The target was an IS30 family transposase from an unclassified Cryobacterium; the chain shown may be one domain of it. Everything said here about binding comes from computed structure predictions, not from measurement.

Target sequence: MKDRPAEADDRQTPGHWAGDMIVGRYSASHIVTLVERHSRLLIAIPLPLGAKSERVIAALIDVFNKLPEPLRRTSTWDRGTEMVRHADFTAATGVPVFFCEAYSPWQRGTNENTNGLLRQYLPKSTDLNLTSATRLEEIVTELNDRPRRALKWQTPHEVYNAAVLASTA

The starting design was a minibinder of 87 residues.

Starting sequence: QKEDDEKLEKQFEKEFKEFEKEFKKEKKKFKKPNKSSNSDDSKTEKEDFKGFKKAYKYAKKLYKKFKSSPDPRERRFFYRDFRDLLE

Modelled complex:
């Protein structure tokens, strides 16, 4: 019964994010994905100027500094290449970065499911730089407003917003 | 391959009917007098059922769109959205 999932612990502790990246046509376009593990809330961050670590870190700093402090507790990644400058990110945000162990896909399960859903709208042949900001937001909103059995039929937006409200007391 | 649409339709119909049965079973619990309206358990069950009802309406909409869509790619999208609801 080791399988008490991180979600059981994360159900009561908002602010733990899982990060990953989806790659478009010819590995030439990129979107960073962040999933809040308690709520399943998705944030998608396009990288129109490329996916070098400096640009990834700058985009992440901008996003995380806009989050309420109780909702930016950790960030977990399965690969270190996009996060080679993670010390700069932590210095700017106060958010520690953790890396999944090699060959431990269960540590990444939430992001793999979310990336699969995004690929439905953004197939691997897509130039992600041509996806408009409005279109990307429509996709993200549709996923965040979808009720989930795992959330007792609440949506990711509803669960996340409740955590935000609780944190502003 | 050329029968993929028929397999998908049978699979979605089976799963939607199972989900609909689950919803109707849960709906009957809220029509029978079995708890005080002031119970904390009753309040939690009411909130859970409200979300379940929203999910059922969404699933029903997906299934209707699936049945009326001539486009195999749209049909796969509607089914994928239905599966995501359940996970």
């Amino acid at each position: 019964m080791k399988d008490r999932p991180a979600e059981a612990d994360d159900r009561q502790t908002p602010g733990h994010w899982a990060g990953d990246m989806i790659v478009g046509r010819y590995s030439a376009s990129h979107i960073v994905t962040l999933v809040e593990r308690h709520s399943r809330l998705l944030i998608a961050i396009p990288l129109p100027l490329g996916a070098k670590s400096e640009r990834v870190i700058a985009a992440l700093i901008d996003v995380f500094n806009k989050l309420p402090e109780p909702l930016r507790r950790t960030s977990t990644w399965d690969r270190g290449t996009e996060m080679v400058r993670h010390a700069d990110f932590t210095a700017a945000t106060g958010v520690p970065v953790f890396f999944c162990e090699a060959y431990s896909p269960w540590q990444r399960g939430t992001n793999e499911n979310t990336n699969g859903l995004l690929r439905q709208y953004l197939p691997k042949s897509t130039d992600l730089n041509l996806t408009s900001a409005t279109r990307l937001e429509e996709i993200v909103t549709e996923l965040n407003d979808r009720p989930r059995r795992a959330l007792k039929w609440q949506t990711p937006h509803e669960v996340y917003n409740a955590a935000v409200l609780a944190s502003t007391a | 391959q050329k029968e993929d649409d028929e397999k998908l339709e049978k699979q979605f119909e089976k799963e939607f009917k199972e989900f609909e049965k689950e919803f109707k079973k849960e709906k009957k619990k809220f029509k029978k007098p079995n708890k005080s309206s002031n119970s904390d358990d009753s309040k939690t069950e009411k909130e859970d059922f409200k979300g379940f009802k929203k999910a059922y309406k969404y699933a029903k909409k997906l299934y209707k769109k699936f049945k009326s869509s001539p486009d195999p790619r749209e049909r796969r999208f509607f089914y994928r959205d239905f599966r995501d609801l359940l996970e």

In its predicted pose, the binder laid three helices against a target surface made of one helix (around L117 and Q120) and a loop running from P147 to W153, rich in arginine. From helix 1, binder F19 packed on target W153, and E22 formed a salt bridge with target R149. Helix 2 placed F52 and A55 against W153, with K54 and A55 on P147, while Y58 lay on R146 and hydrogen-bonded to E142. Helix 3 set F77 on Q120 and R80 on L117. Its D81 and D84 paired with target arginines, L85 packed on P147 and W153, and the backbones of L85 and L86 hydrogen-bonded to R149.

## Trial 1: F77L

The edit F77L, on helix 3, ranked far lower than the starting design, which stayed the parent sequence. F77 had packed its aromatic ring on target Q120. With leucine there, the model no longer placed the binder reliably, so no new contact can be read. Leucine is also greasy but lacks the flat ring, and that loss of aromatic surface may be what mattered.

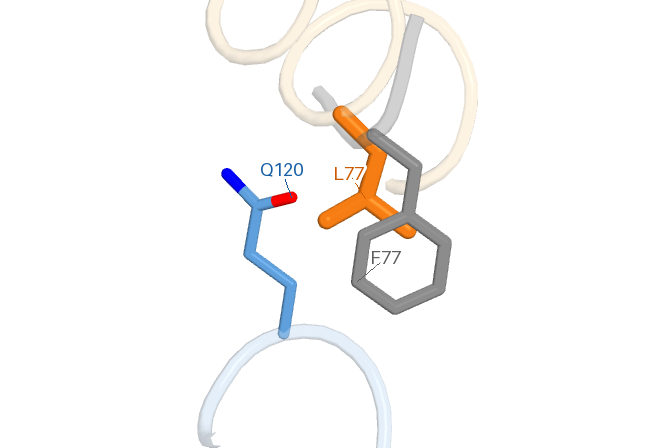
Close-up of F77L near target Q120, with the old side chain in gray, the new one in orange and the target in blue. These views use one predicted model apiece and draw its polar contacts as dashes; only those that persist from model to model count as bonds in the text.

## Trial 2: L85D

Next came L85D, also on helix 3. It fell far below the parent sequence and was dropped. L85 had packed on target P147 and W153, while its backbone hydrogen-bonded to the backbone of R149. The variant had no dependable pose. A likely reason is that aspartate put a charge where a greasy side chain had rested on proline and tryptophan.

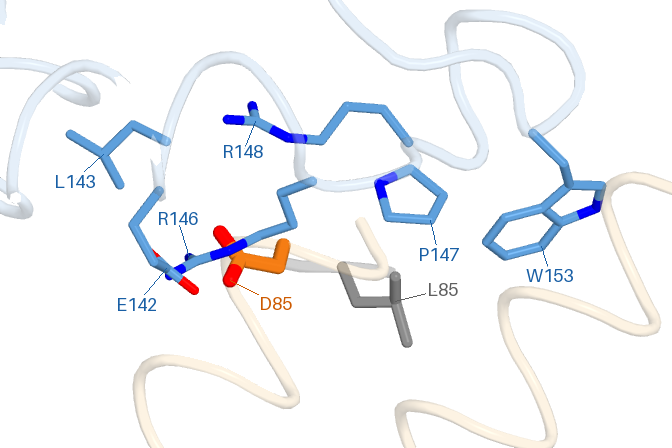
Close-up of L85D, laid onto the earlier design's pose, with target E142, L143, R146, P147, R148 and W153.

## Trial 3: K54R

The edit on helix 2 was K54R, and it ranked higher, becoming the new parent sequence. K54 had only packed on target P147. R54 kept that packing and added a salt bridge with target E158 and a side-chain hydrogen bond to the backbone of W153. Both residues are positively charged, but arginine's broader charged group can make more hydrogen bonds, which probably helped.

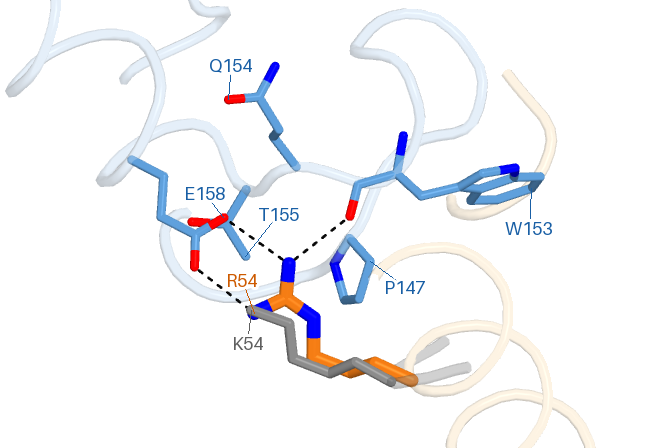
Close-up of K54R with target P147, W153, Q154, T155 and E158.

## Trial 4: E22D

On helix 1, E22D was tried. The result ranked lower than the parent sequence, so E22 was kept. Glutamate had formed a salt bridge with target R149; aspartate held no steady contact with the target. The charge was unchanged, but aspartate is one carbon shorter, and it perhaps could not reach the arginine.

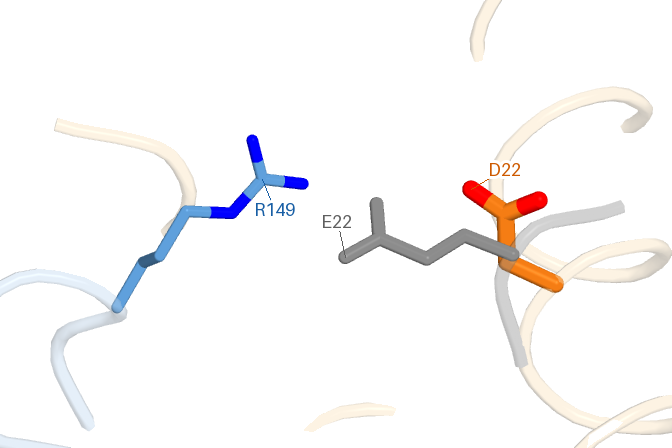
Close-up of E22D near target R149.

## Trial 5: D81E

D81E made the opposite change, lengthening an acid on helix 3. It ranked far lower, and the parent sequence stood. D81 had hydrogen-bonded to target Q120 and formed a salt bridge with R146, on which it also packed. The model found no trustworthy pose for E81. Since the charge was the same, the added length is the likelier problem.

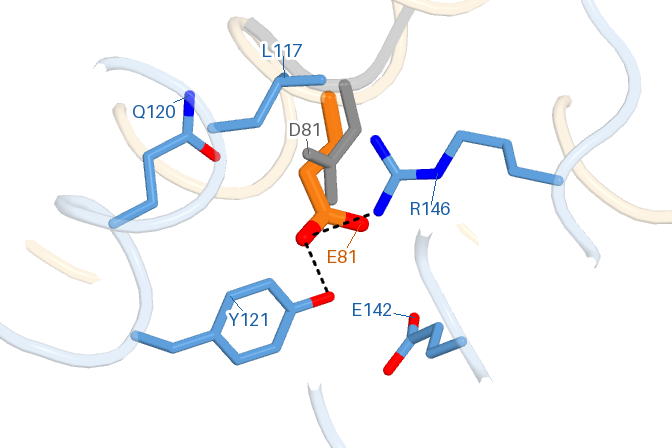
Close-up of D81E with target L117, Q120, Y121, E142 and R146.

## Trial 6: A55S + L86M

Two edits were made together: A55S on helix 2 and L86M on helix 3. The pair ranked far lower and was not carried forward. A55 had packed on target P147 and W153, whereas L86 had only grazed R149 and W153. Neither new residue could be placed with confidence. As the edits were never tried separately, the drop cannot be assigned to either one.

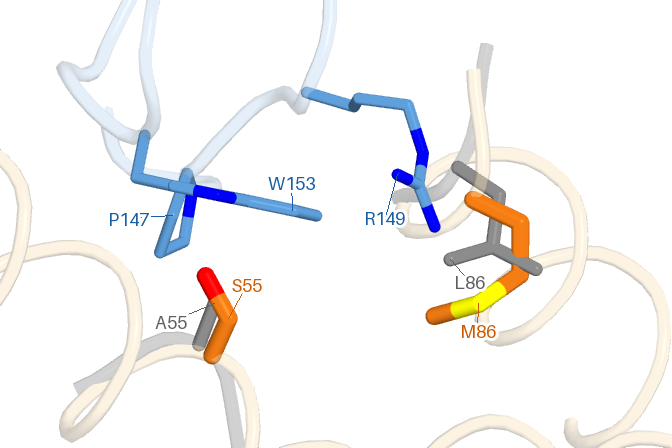
Close-up of A55S and L86M, laid onto the earlier design's pose, with target P147, R149 and W153.

## Trial 7: L85W

Position 85 was revisited with L85W. Again the outcome was a far lower rank, and leucine remained in the parent sequence. The packing of L85 on target P147 and W153, and its backbone bond to R149, gave way to a pose too uncertain to interpret. Tryptophan is greasy, so polarity is not the issue; its bulk may have been too much for the space.

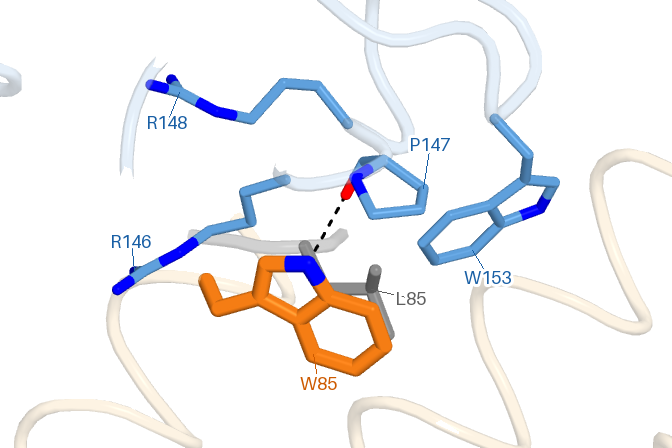
Close-up of L85W with target R146, P147, R148 and W153.

## Trial 8: E22R

E22R reversed the charge at position 22 on helix 1. It ranked far below the parent sequence and was set aside. E22 had paired with target R149, and the arginine variant yielded no reliable pose. Two positive charges repel each other, so R22 facing R149 is a plausible cause.

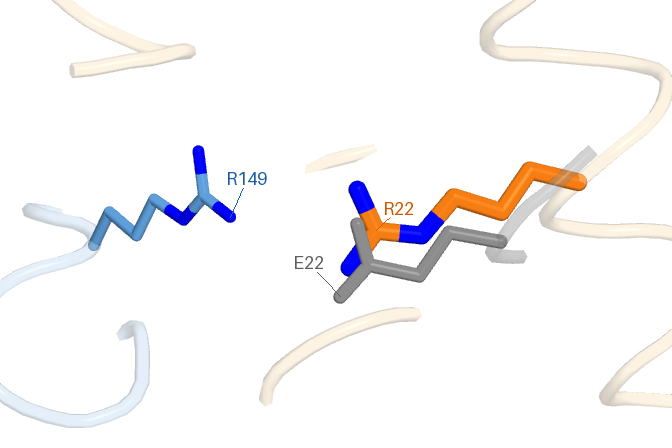
Close-up of E22R near target R149.

## Trial 9: E87Q

At the binder's last residue, in a loop after helix 3, the edit was E87Q. It ranked higher and became the parent sequence. The backbone of residue 87 had hydrogen-bonded to target R40; it still did, and it gained a backbone-to-backbone bond with A150. Neither bond used the new side chain, so the contacts do not show directly why glutamine helped.

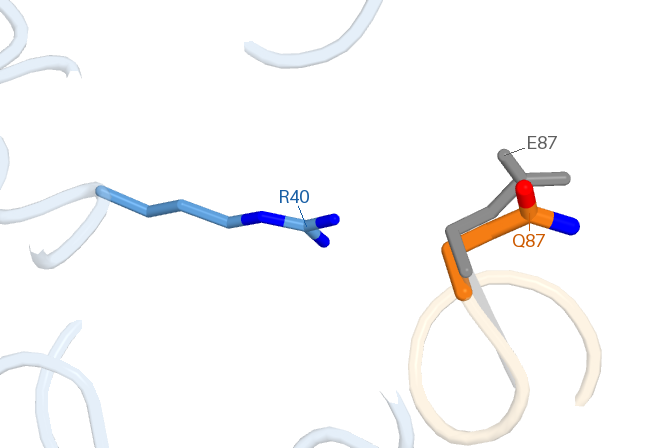
Close-up of E87Q near target R40.

## Trial 10: G51N + R76A + L85A

Three edits went in at once: G51N on helix 2, with R76A and L85A on helix 3. Together they ranked higher, and all three were carried forward. G51 had hardly met target W153, but N51 packed on it. Position 76 had no steady target contact before or after. A85 gave up the packing on P147 and W153, touched R146 instead, and kept its backbone bond to R149.

Elsewhere, Y58 now packed on P147 and L86 on W153, while R54 lost its packing on P147 and Q87 lost its bonds to R40 and A150. The gain belongs to the set, and no single edit can claim it.

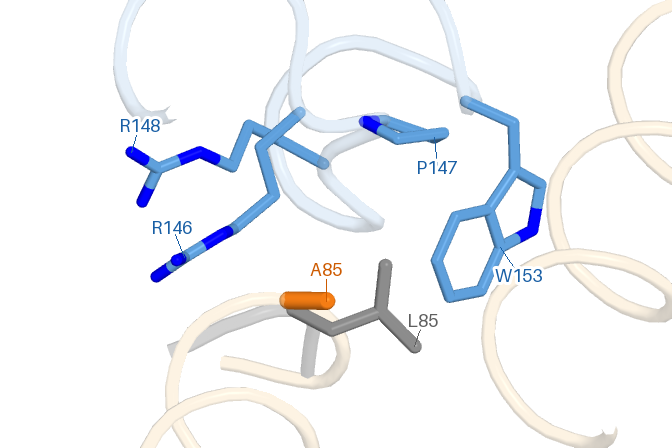
Close-up of L85A with target R146, P147, R148 and W153.

## Trial 11: F23Y

F23Y, on helix 1, ranked about level with the parent sequence, which was left as it was. Neither the phenylalanine nor the tyrosine had a steady contact with the target. The edit added a hydroxyl away from the interface, which fits the lack of change.

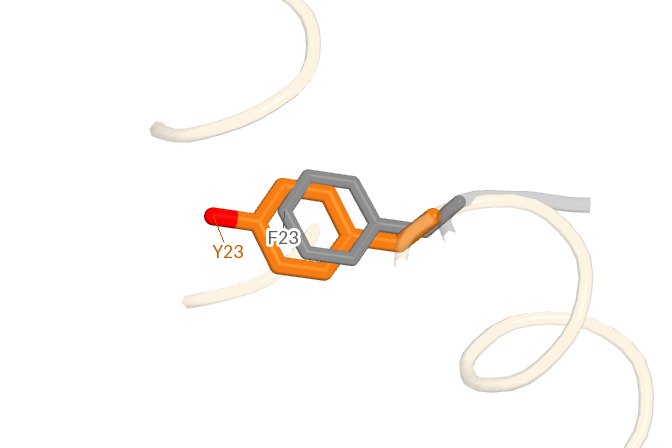
Close-up of F23Y, with no target residue close enough to be drawn.

## Trial 12: Y58Q

On helix 2, the edit was Y58Q. This variant dropped far down the ranking, and Y58 stayed. The tyrosine had packed on target R146 and P147 and hydrogen-bonded to E142 and R146. Q58 kept only the packing on P147, although R54 regained its own contact with that proline. Glutamine is polar but has no aromatic ring, and the lost ring surface against R146 may account for much of the fall.

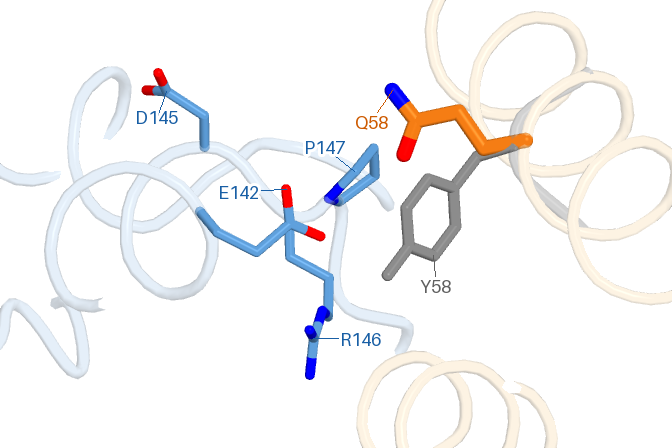
Close-up of Y58Q with target E142, D145, R146 and P147.

## Trial 13: D81L + L86Q

Two helix 3 edits were paired: D81L and L86Q. The combination ranked higher and became the parent sequence. D81 had bonded to target Q120 and R146, but its negative charge also lay close to that of E142. L81 instead packed on L117 and R146, and its backbone hydrogen-bonded to R146. Q86 kept the backbone bond to R149 and added a side-chain one, while giving up the packing of L86 on W153.

D84 also gained a backbone bond to R148. In exchange, Y58 lost its hydrogen bonds to E142 and R146, and A85 its packing on R146. Relief of the repulsion near E142 may have contributed, but the two edits were not separated.

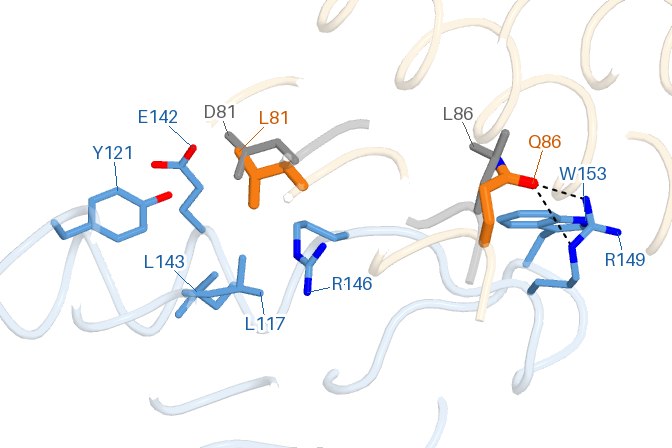
Close-up of D81L and L86Q with target L117, Y121, E142, L143, R146, R149 and W153.

## Trial 14: A85Y

A85Y put a large aromatic residue at position 85. It ranked far lower, so alanine was retained. A85 had offered only its backbone bond to target R149; Y85 kept that and packed on R146, P147 and W153. Yet R80 lost its packing on G116 and L117, and L81 lost its backbone bond to R146. The added bulk may have disturbed these neighbors, though the contacts alone do not explain so large a drop.

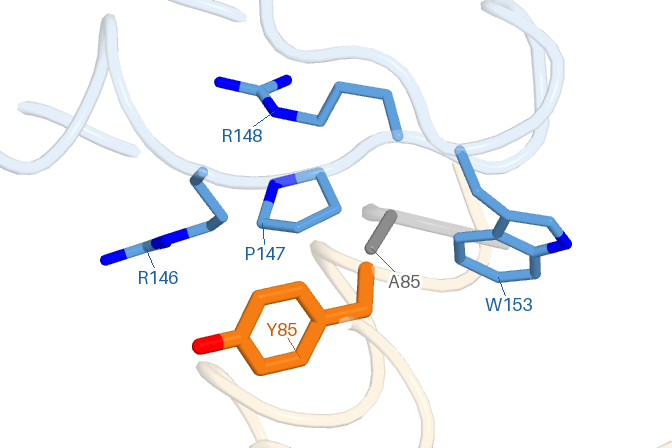
Close-up of A85Y with target R146, P147, R148 and W153.

## Trial 15: E22D

E22D was tested again, now on the newer parent sequence. This time it ranked about the same and was not adopted. As before, the salt bridge with target R149 disappeared and D22 had no steady contact. Q86 did begin to pack on W153, which may have offset the loss.

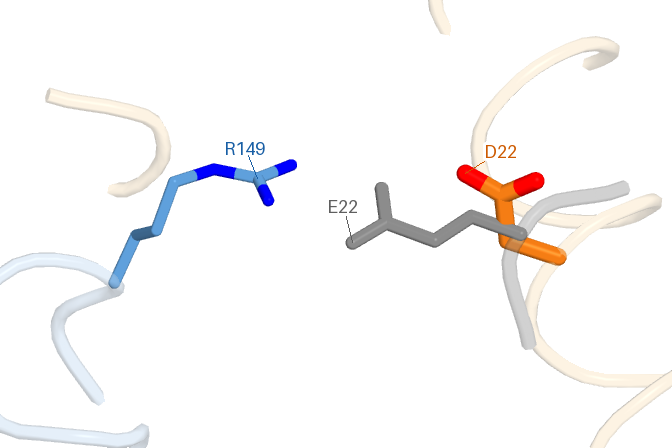
Close-up of E22D near target R149, on the later parent sequence.

## Trial 16: D84W

The edit D84W, on helix 3, came out about even with the parent sequence and was not carried forward. D84 had packed on target L117, with salt bridges to R146 and R148. W84 lost those salt bridges but packed widely, on N113, T114, L117, L143, R146 and R148, and hydrogen-bonded to T114. Broad aromatic contact seems to have roughly replaced the charge pairing.

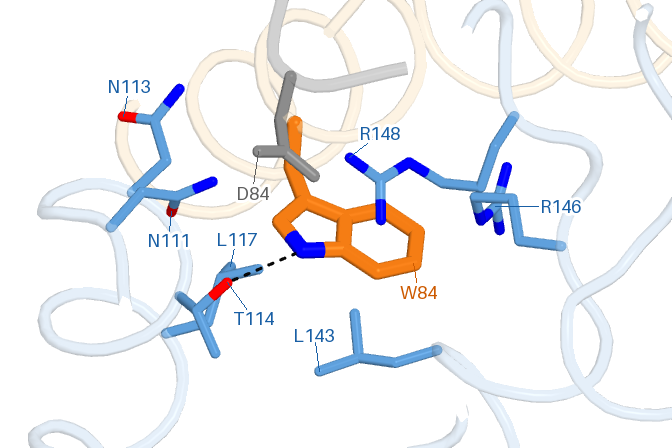
Close-up of D84W with target N111, N113, T114, L117, L143, R146 and R148.

## The final design

The best design was the one from trial 13, carrying G51N, K54R, R76A, D81L, L85A, L86Q and E87Q. It ranked far higher than the starting design, with a confident predicted interface.

Final sequence: QKEDDEKLEKQFEKEFKEFEKEFKKEKKKFKKPNKSSNSDDSKTEKEDFKNFKRAYKYAKKLYKKFKSSPDPRERAFFYRLFRDAQQ

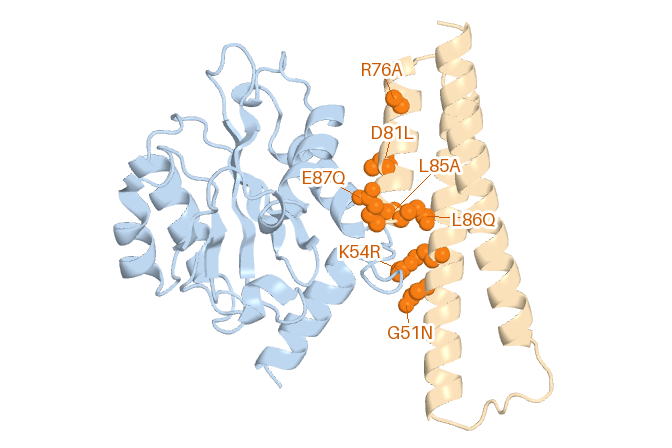
The whole final complex, with the target in pale blue, the binder in pale orange and the side chains that differ from the start as orange spheres.

## What this target wants from a binder

The predictions favor aromatic side chains at binder positions 77 and 58. F77 lay on target Q120 and Y121, and Y58 on R146 and P147; leucine at the first and glutamine at the second ranked far lower. Y58 could lose its hydrogen bonds in a higher-ranked design, so its packing appears to matter more. F19 and F52 kept their contact with W153 throughout, but neither was tested.

Position 54 favored arginine, which reached both E158 and the backbone of W153. Position 22 faces R149 and suited an acid: arginine ranked far lower, while aspartate ranked lower on one parent sequence and level on another. Position 84 accepted either an acid beside the arginines or a broad tryptophan.

Position 85 sits tight against the loop. Aspartate, tryptophan and tyrosine all ranked far lower there, while leucine and alanine were both accepted, though alanine arrived with two other edits. At 81, glutamate is best avoided; leucine did well, but only alongside glutamine at 86, so their shares are unknown. Glutamine at 87 was favored for reasons the contacts leave unclear. Overall, the predictions favor rings over the proline and tryptophan, acids or flat greasy surface near the arginines, and little bulk at 85.